The target is small ribosomal subunit protein uS8 from Lawsonia intracellularis.

Target sequence: MMTDPISDMLTRIRNAQLALHKDVAIPYSKIKYSIANILKEEGYINELTLNNGTITLYFKYYKGKAAIEGLRRISKSGRRVYVSTHDIPSVQNGLGICILSTSIGVIGCNKARCSKVGGELLCEVW

Starting nanobody, numbered sequentially along the chain: DVQLQESGGGLVQAGGSLRLSCAASGSISSMDFVGWWRQAPGKEREFVARILKSGSIYLADSVKGRFTISIDSAENTLALQMNRLKPEDTAVYYCFARYFPRYWGQGTQVTVSS

Computed backbone of the complex, before any changes:
Amino acid sequence: MMTDPISDMLTRIRNAQLALHKDVAIPYSKIKYSIANILKEEGYINELTLNNGTITLYFKYYKGKAAIEGLRRISKSGRRVYVSTHDIPSVQNGLGICILSTSIGVIGCNKARCSKVGGELLCEVW
Amino acid sequence: DVQLQESGGGLVQAGGSLRLSCAASGSISSMDFVGWWRQAPGKEREFVARILKSGSIYLADSVKGRFTISIDSAENTLALQMNRLKPEDTAVYYCFARYFPRYWGQGTQVTVSS
Repeated sequence: MMTDPISDMLTRIRNAQLALHKDVAIPYSKIKYSIANILKEEGYINELTLNNGTITLYFKYYKGKAAIEGLRRISKSGRRVYVSTHDIPSVQNGLGICILSTSIGVIGCNKARCSKVGGELLCEVW
Repeated sequence: DVQLQESGGGLVQAGGSLRLSCAASGSISSMDFVGWWRQAPGKEREFVARILKSGSIYLADSVKGRFTISIDSAENTLALQMNRLKPEDTAVYYCFARYFPRYWGQGTQVTVSS
């Protein structure tokens, strides 16, 4: 059976925030850990930890509203989406981000544009 | 709540320079990121430049090599140095800060004539 670990990660985040939990546990993988670090750098989460094969993300809330307003899986099994540097989309007119798997690693769209690399468009966050 | 106030806009001939400034009521260094967006008549607001809390700087392709973004920690201001201005740079320029929630300034008009 094929699974999409990135979709699983995004679903866990979405569900935990709908329930207003302080954090969420996500099974470790290198790609998920890279995504989590990008979320922290861009200010979507307060912190993350990695302990015994589990990534824990600590959410930001302000008056009951989560810092992560939305999450969208783009490239999926059976329909991969690849973009060149010039075709990297602008999420929410630049207020959101997208995350790519590139030759230099899993990085945010801002770094991808700076490094002049394209890749697989994994997800969008706003 | 953080309040942002832009200044430094005006009318300039093509090829000229302007320096925009944004004063903030809260500490700019504590924001997740700060930056500039602009909106030309009849167009959507578009990204110009940002500085992340880490110090990483990102600029739109249309302004690379011409615009420089910086923070003056002593004055608690965000600046945008705009060189080699073109008529297509004509827009209202907005200061933006994110320390969840998002904060916008009122905007300052920049007009570049040929």

All structures and outcomes here come from computational prediction, and none is an experimental measurement.

## Mutant 1: Tyr58Gln

Tyr58Gln, in CDR2, is likely detrimental to binding relative to the starting design. The tyrosine lies against the target's Asn110 and Cys114. Glutamine hydrogen-bonds to Asn110 but no longer reaches Cys114, and the new bond apparently does not make up for the ring.

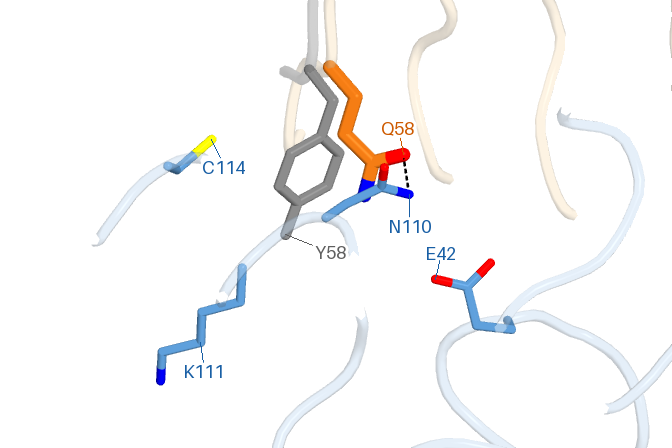
Tyr58Gln near the target's Asn110 and Cys114, with the old side chain gray, the new one orange and target residues blue. In every panel, a dashed line is a polar contact in that particular model; the text counts only contacts that most of the models share.

## Mutant 2: Arg50Glu

Following Arg50Glu, also in CDR2, the binder is predicted to bind about as strongly as before. A salt bridge to the target's Glu42 and a hydrogen bond to its Gly94 backbone give way to like charges side by side and a bond to Asn110. The binder also shifts, bringing its Phe47, Ser54 and Tyr58 into new contacts that may offset the repulsion. The starting design remains the current lead.

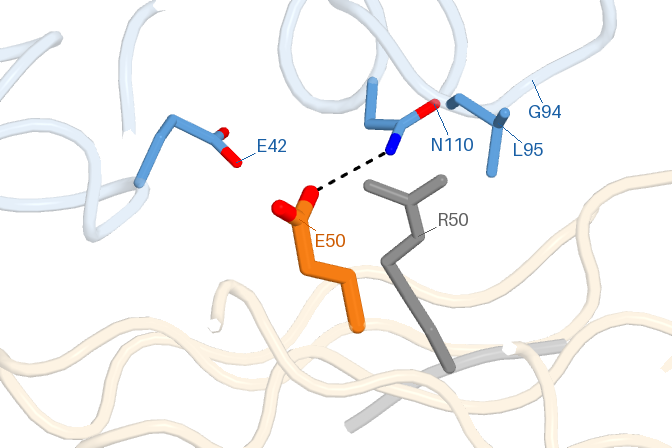
Arg50Glu with the target's Glu42, Gly94 and Asn110.

## Mutant 3: Tyr58Leu

Grafting Tyr58Leu onto the current lead loosens its modelled grip. Leucine, like glutamine, keeps contact with the target's Asn110 and loses Cys114. A smaller hydrophobic group seems a poor substitute for the ring.

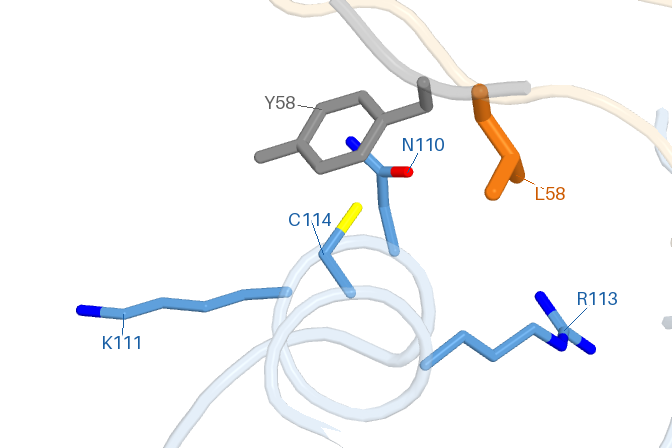
Tyr58Leu with the target's Asn110 and Cys114.

## Mutant 4: Pro101Ile

The Pro101Ile variant's predicted affinity increases, making it the current lead. Both side chains at this CDR3 position rest on the target's Tyr62, but their neighbors rearrange. The binder's Arg102 now reaches the target's Gln92 and Leu95, while its Phe100 trades Lys65, Ala66 and Ala67 for Lys60. Removing proline's backbone constraint may let the loop settle more favorably.

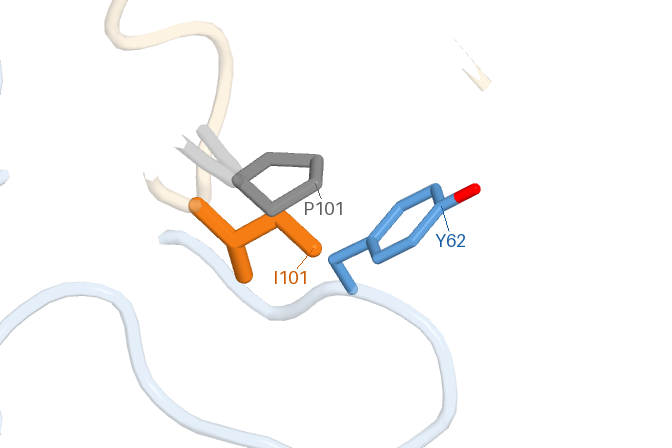
Pro101Ile beside the target's Tyr62.

## Mutant 5: Phe100Ile

Phe100Ile is likely beneficial for binding and joins Pro101Ile in the current lead. Isoleucine keeps the ring's contacts with the target's Lys60, Tyr61 and Tyr62 and adds Ala67. Its compact, branched shape appears to fit this loop better.

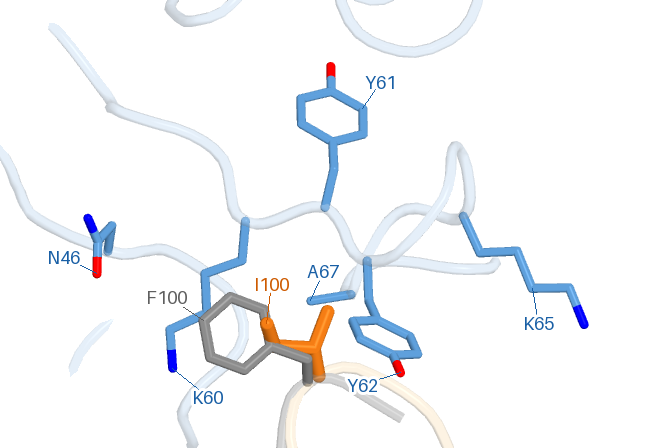
Phe100Ile among the target's Lys60, Tyr61, Tyr62 and Ala67.

## Mutant 6: Ser56Arg

With Ser56Arg in CDR2, predicted binding stays about the same, and the replacement is not kept. Serine has no persistent contact with the target, and arginine only grazes its Glu41. Opposite charges seem to offer little when they meet so loosely.

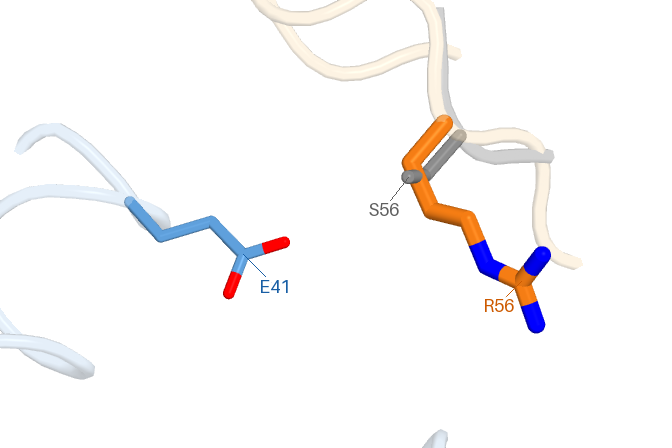
Ser56Arg near the target's Glu41.

## Mutant 7: Asp32Asn

Grafting Asp32Asn into CDR1 greatly loosens the predicted grip. Aspartate sits against the target's Gly43 and forms a salt bridge with its Lys60. Asparagine hydrogen-bonds to both but is uncharged, and the binder's Arg45, Arg98 and Arg102 each lose a hydrogen bond. Since the two side chains are so alike in shape, charge is probably what matters.

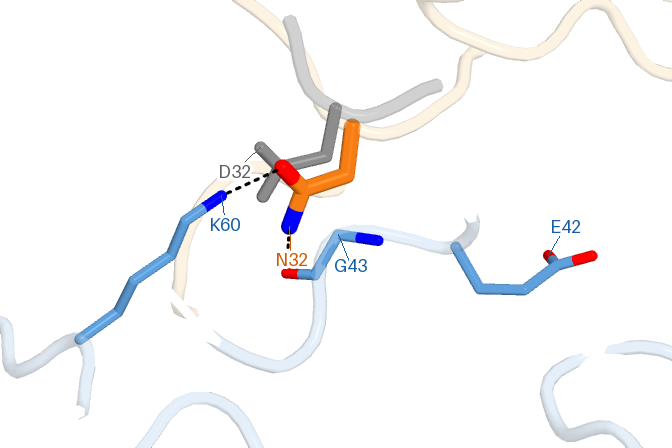
Asp32Asn with the target's Gly43 and Lys60.

## Mutant 8: Arg98Gly

The Arg98Gly variant's computed affinity falls sharply. This CDR3 arginine hydrogen-bonds to the backbone of the target's Glu42, and both bonds to and lies against its Tyr44. Glycine does none of this and may also make the loop more flexible. Although the binder's Phe33 now meets Tyr44, it does not appear to compensate.

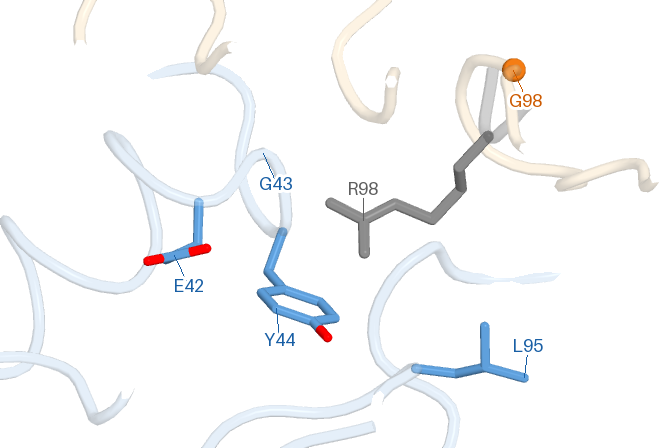
Arg98Gly with the target's Glu42 and Tyr44.

## Mutant 9: Tyr58Asp

Tyr58Asp is likely beneficial for binding, and the current lead becomes Tyr58Asp/Phe100Ile/Pro101Ile. Aspartate gives up the target's Cys114 and hydrogen-bonds to its Asn110 while lying against it. Glutamine did the same and fared worse, though in the starting design, so these contacts alone do not explain the gain. Attraction to the target's nearby Lys111 is plausible, but no salt bridge is seen.

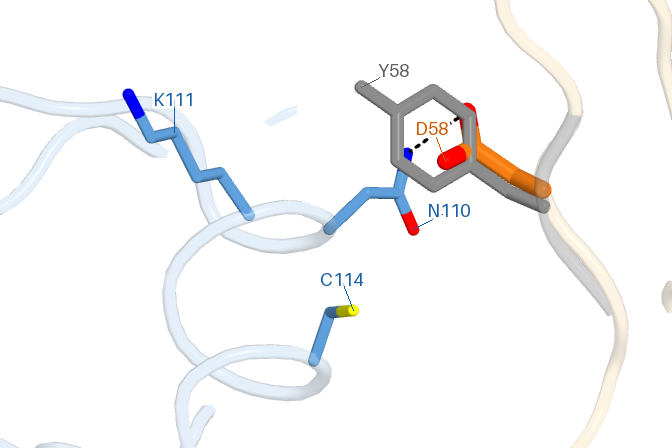
Tyr58Asp with the target's Asn110, Lys111 and Cys114.

## Mutant 10: Arg98Asn

Following Arg98Asn, the binder is expected to bind much more weakly. Asparagine preserves the hydrogen bond to the backbone of the target's Glu42 but loses Tyr44 entirely, and the binder's Ile100 and Ile101 shed contacts too. Together with the glycine mutant, this suggests that the position needs arginine's reach, and perhaps its charge.

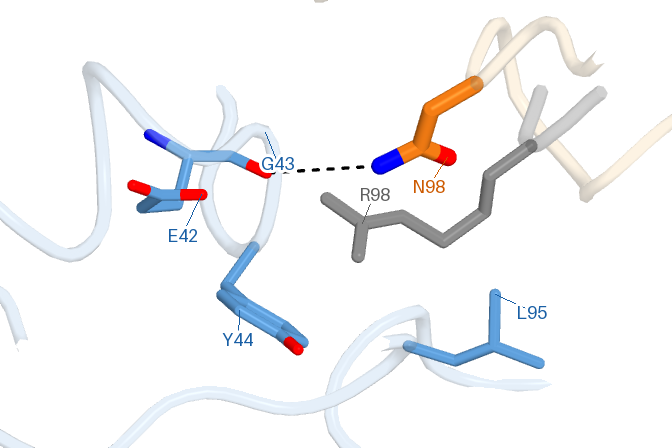
Arg98Asn with the target's Glu42 and Tyr44.

## Mutant 11: Phe96Trp

Grafting Phe96Trp into CDR3 loosens the modelled grip considerably. Phenylalanine rests on the target's Leu95, whereas tryptophan only brushes Gly94. The binder's framework residues Trp37 and Arg45 also lose their hydrogen bonds to the target's Asn93. The double ring is probably too bulky to sit properly against this loop.

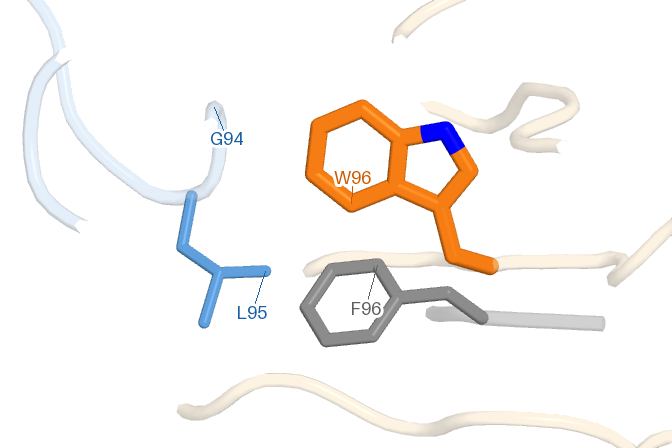
Phe96Trp with the target's Gly94 and Leu95.

## Mutant 12: Phe96Tyr

The Phe96Tyr variant's predicted affinity is essentially maintained, and the current lead keeps phenylalanine. Tyrosine lies on the target's Leu95 just as phenylalanine does. The six-membered ring seems to do the work, and the added hydroxyl finds no partner on the target.

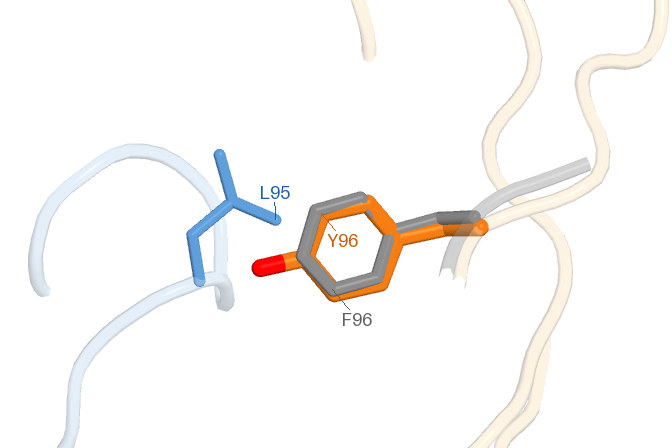
Phe96Tyr against the target's Leu95.

## Mutant 13: Ile100Leu

Ile100Leu is likely detrimental to binding. Isoleucine touches the target's Lys60, Tyr61, Tyr62 and Ala67, and of these leucine retains only Tyr62. The two are isomers, so the difference points to shape: branching next to the backbone may place isoleucine where it can follow the target's loop.

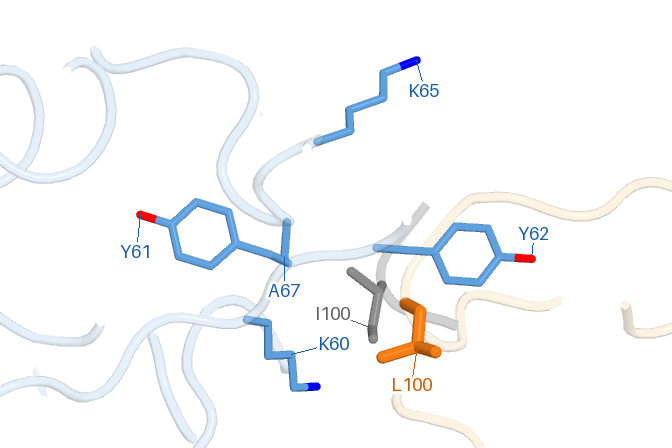
Ile100Leu with the target's Lys60, Tyr61, Tyr62 and Ala67.

## Mutant 14: Ile101Pro

Following Ile101Pro, which restores the original residue, the binder is predicted to bind more weakly. In the current lead, isoleucine contacts the target's Tyr62 and Lys65, but proline meets only Tyr62. Hydrogen bonds from the binder's Asp1 to Tyr62 and from its Arg98 to the target's Tyr44 also disappear. Isoleucine is thus favored whether the binder's residue 100 is phenylalanine or isoleucine.

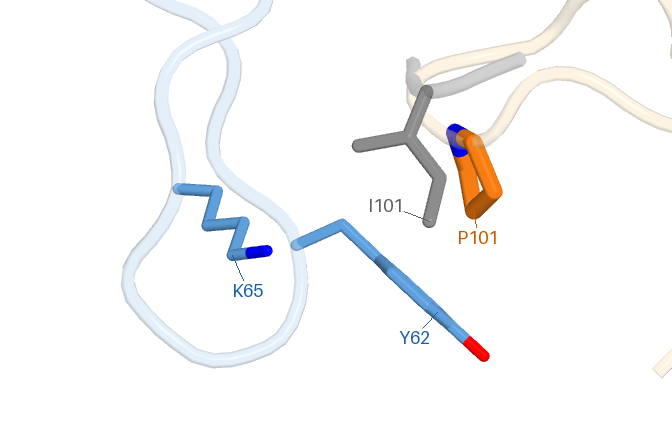
Ile101Pro with the target's Tyr62 and Lys65.

## Mutant 15: Asp32Arg

Grafting Asp32Arg onto the current lead greatly weakens its computed grip. The salt bridge to the target's Lys60 is gone, and the new arginine bonds instead to the target's Tyr44 and Glu42 backbone. These are the usual partners of the binder's Arg98, which turns to the target's Ala67 and Glu69. The replacement appears both to remove a charge pair and to displace a well-placed neighbor.

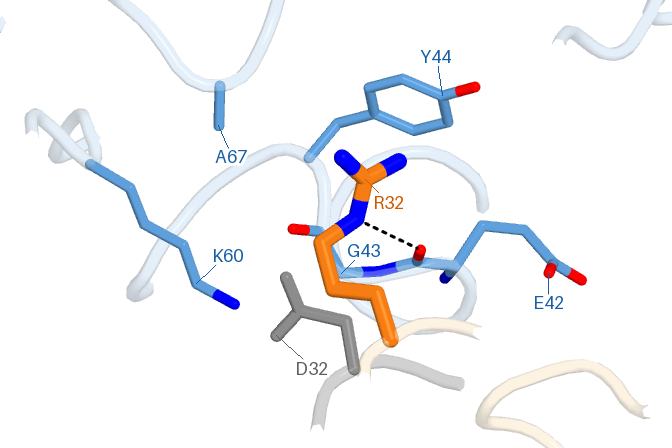
Asp32Arg with the target's Glu42, Tyr44 and Lys60.

## Mutant 16: Arg50Ile

The Arg50Ile variant's predicted affinity decreases. Isoleucine cannot form the salt bridge to the target's Glu42 and only skims its Gly94, while the binder's Arg98 and Arg102 each lose a hydrogen bond. Glutamate was tolerated here, with a shifted pose and a bond to the target's Asn110, so the position may need a polar contact more than a positive charge.

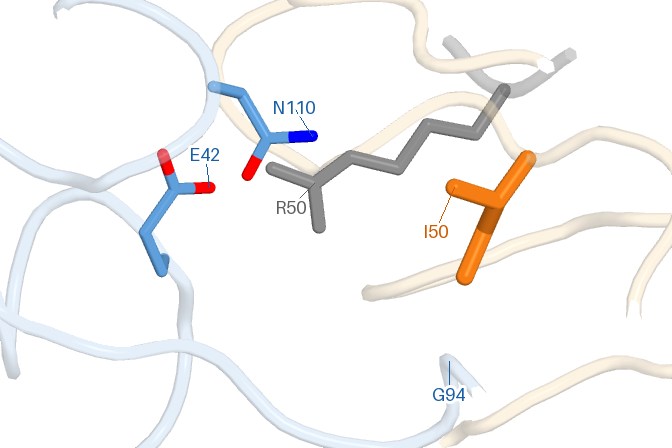
Arg50Ile with the target's Glu42, Gly94 and Asn110.

## Mutant 17: Phe96Gly

Phe96Gly is likely very detrimental to binding. Without the ring, the position loses the target's Leu95 and makes no lasting contact, and the binder's Asp1, Arg45 and Asp58 lose contacts as well. Taken with tryptophan and tyrosine, glycine suggests a space that must be filled but not overfilled.

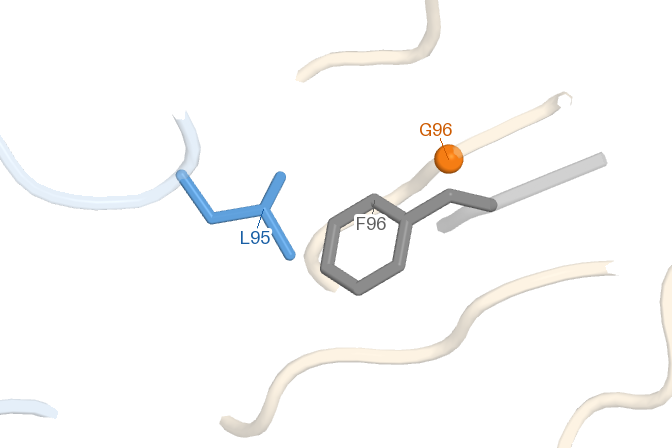
Phe96Gly beside the target's Leu95.

## Mutant 18: Asp32Gly

Following Asp32Gly, the binder is expected to bind more weakly. Glycine loses the target's Gly43 and Lys60 and only grazes its Glu42, whose salt bridge to the binder's Arg50 also breaks. Every replacement tried here removes the negative charge and is unfavorable. Why glycine costs less than asparagine or arginine is unclear from the contacts.

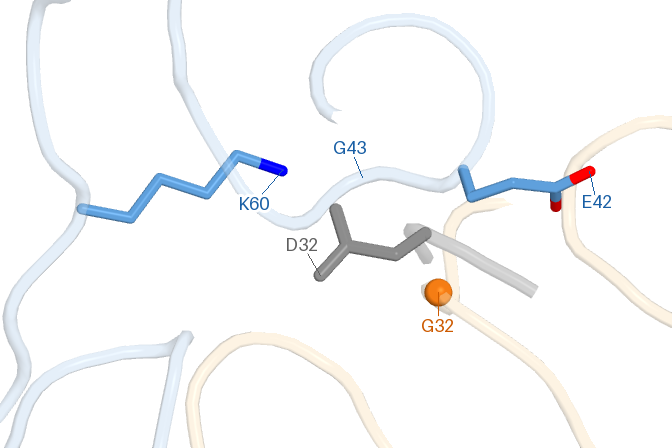
Asp32Gly with the target's Glu42, Gly43 and Lys60.

## What the target wants from a binder

The best design overall is Tyr58Asp/Phe100Ile/Pro101Ile, which has a confidently modelled interface and is predicted to bind far better than the starting nanobody.

Final sequence: DVQLQESGGGLVQAGGSLRLSCAASGSISSMDFVGWWRQAPGKEREFVARILKSGSIDLADSVKGRFTISIDSAENTLALQMNRLKPEDTAVYYCFARYIIRYWGQGTQVTVSS

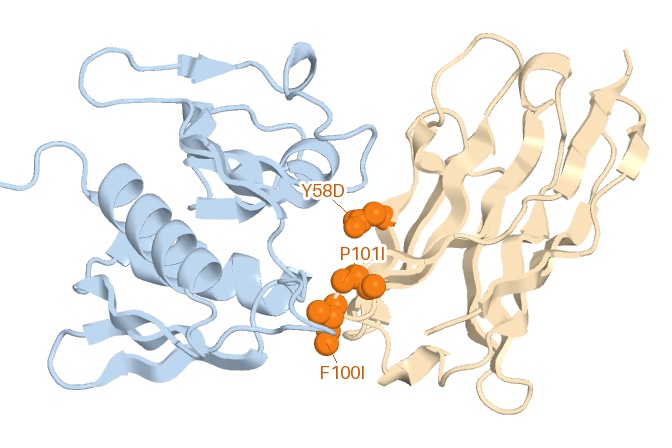
The final complex, with the target pale blue, the binder pale orange and the side chains that differ from the start as orange spheres.

The predictions favor three anchors on the binder: a negatively charged Asp32 facing the target's Lys60, a long Arg98 spanning its Glu42 backbone and Tyr44, and a single aromatic ring, phenylalanine or tyrosine, at position 96 on its Leu95. The binder's Trp37, Arg102 and Trp104 also gather around Leu95, though their importance is untested.

Around these anchors, the predictions favor isoleucine at binder positions 100 and 101, fitted to the target's loop from Lys60 to Ala67, and aspartate at 58 beside the target's Asn110. Binder position 50 appears to need a polar partner, which arginine finds in the target's Glu42, while arginine at 56 adds nothing evident.

They argue against removing the negative charge at binder position 32, shortening the side chain at 98, and emptying or overfilling 96. They also disfavor isoleucine at 50, glutamine or leucine at 58, leucine or phenylalanine at 100, and proline at 101.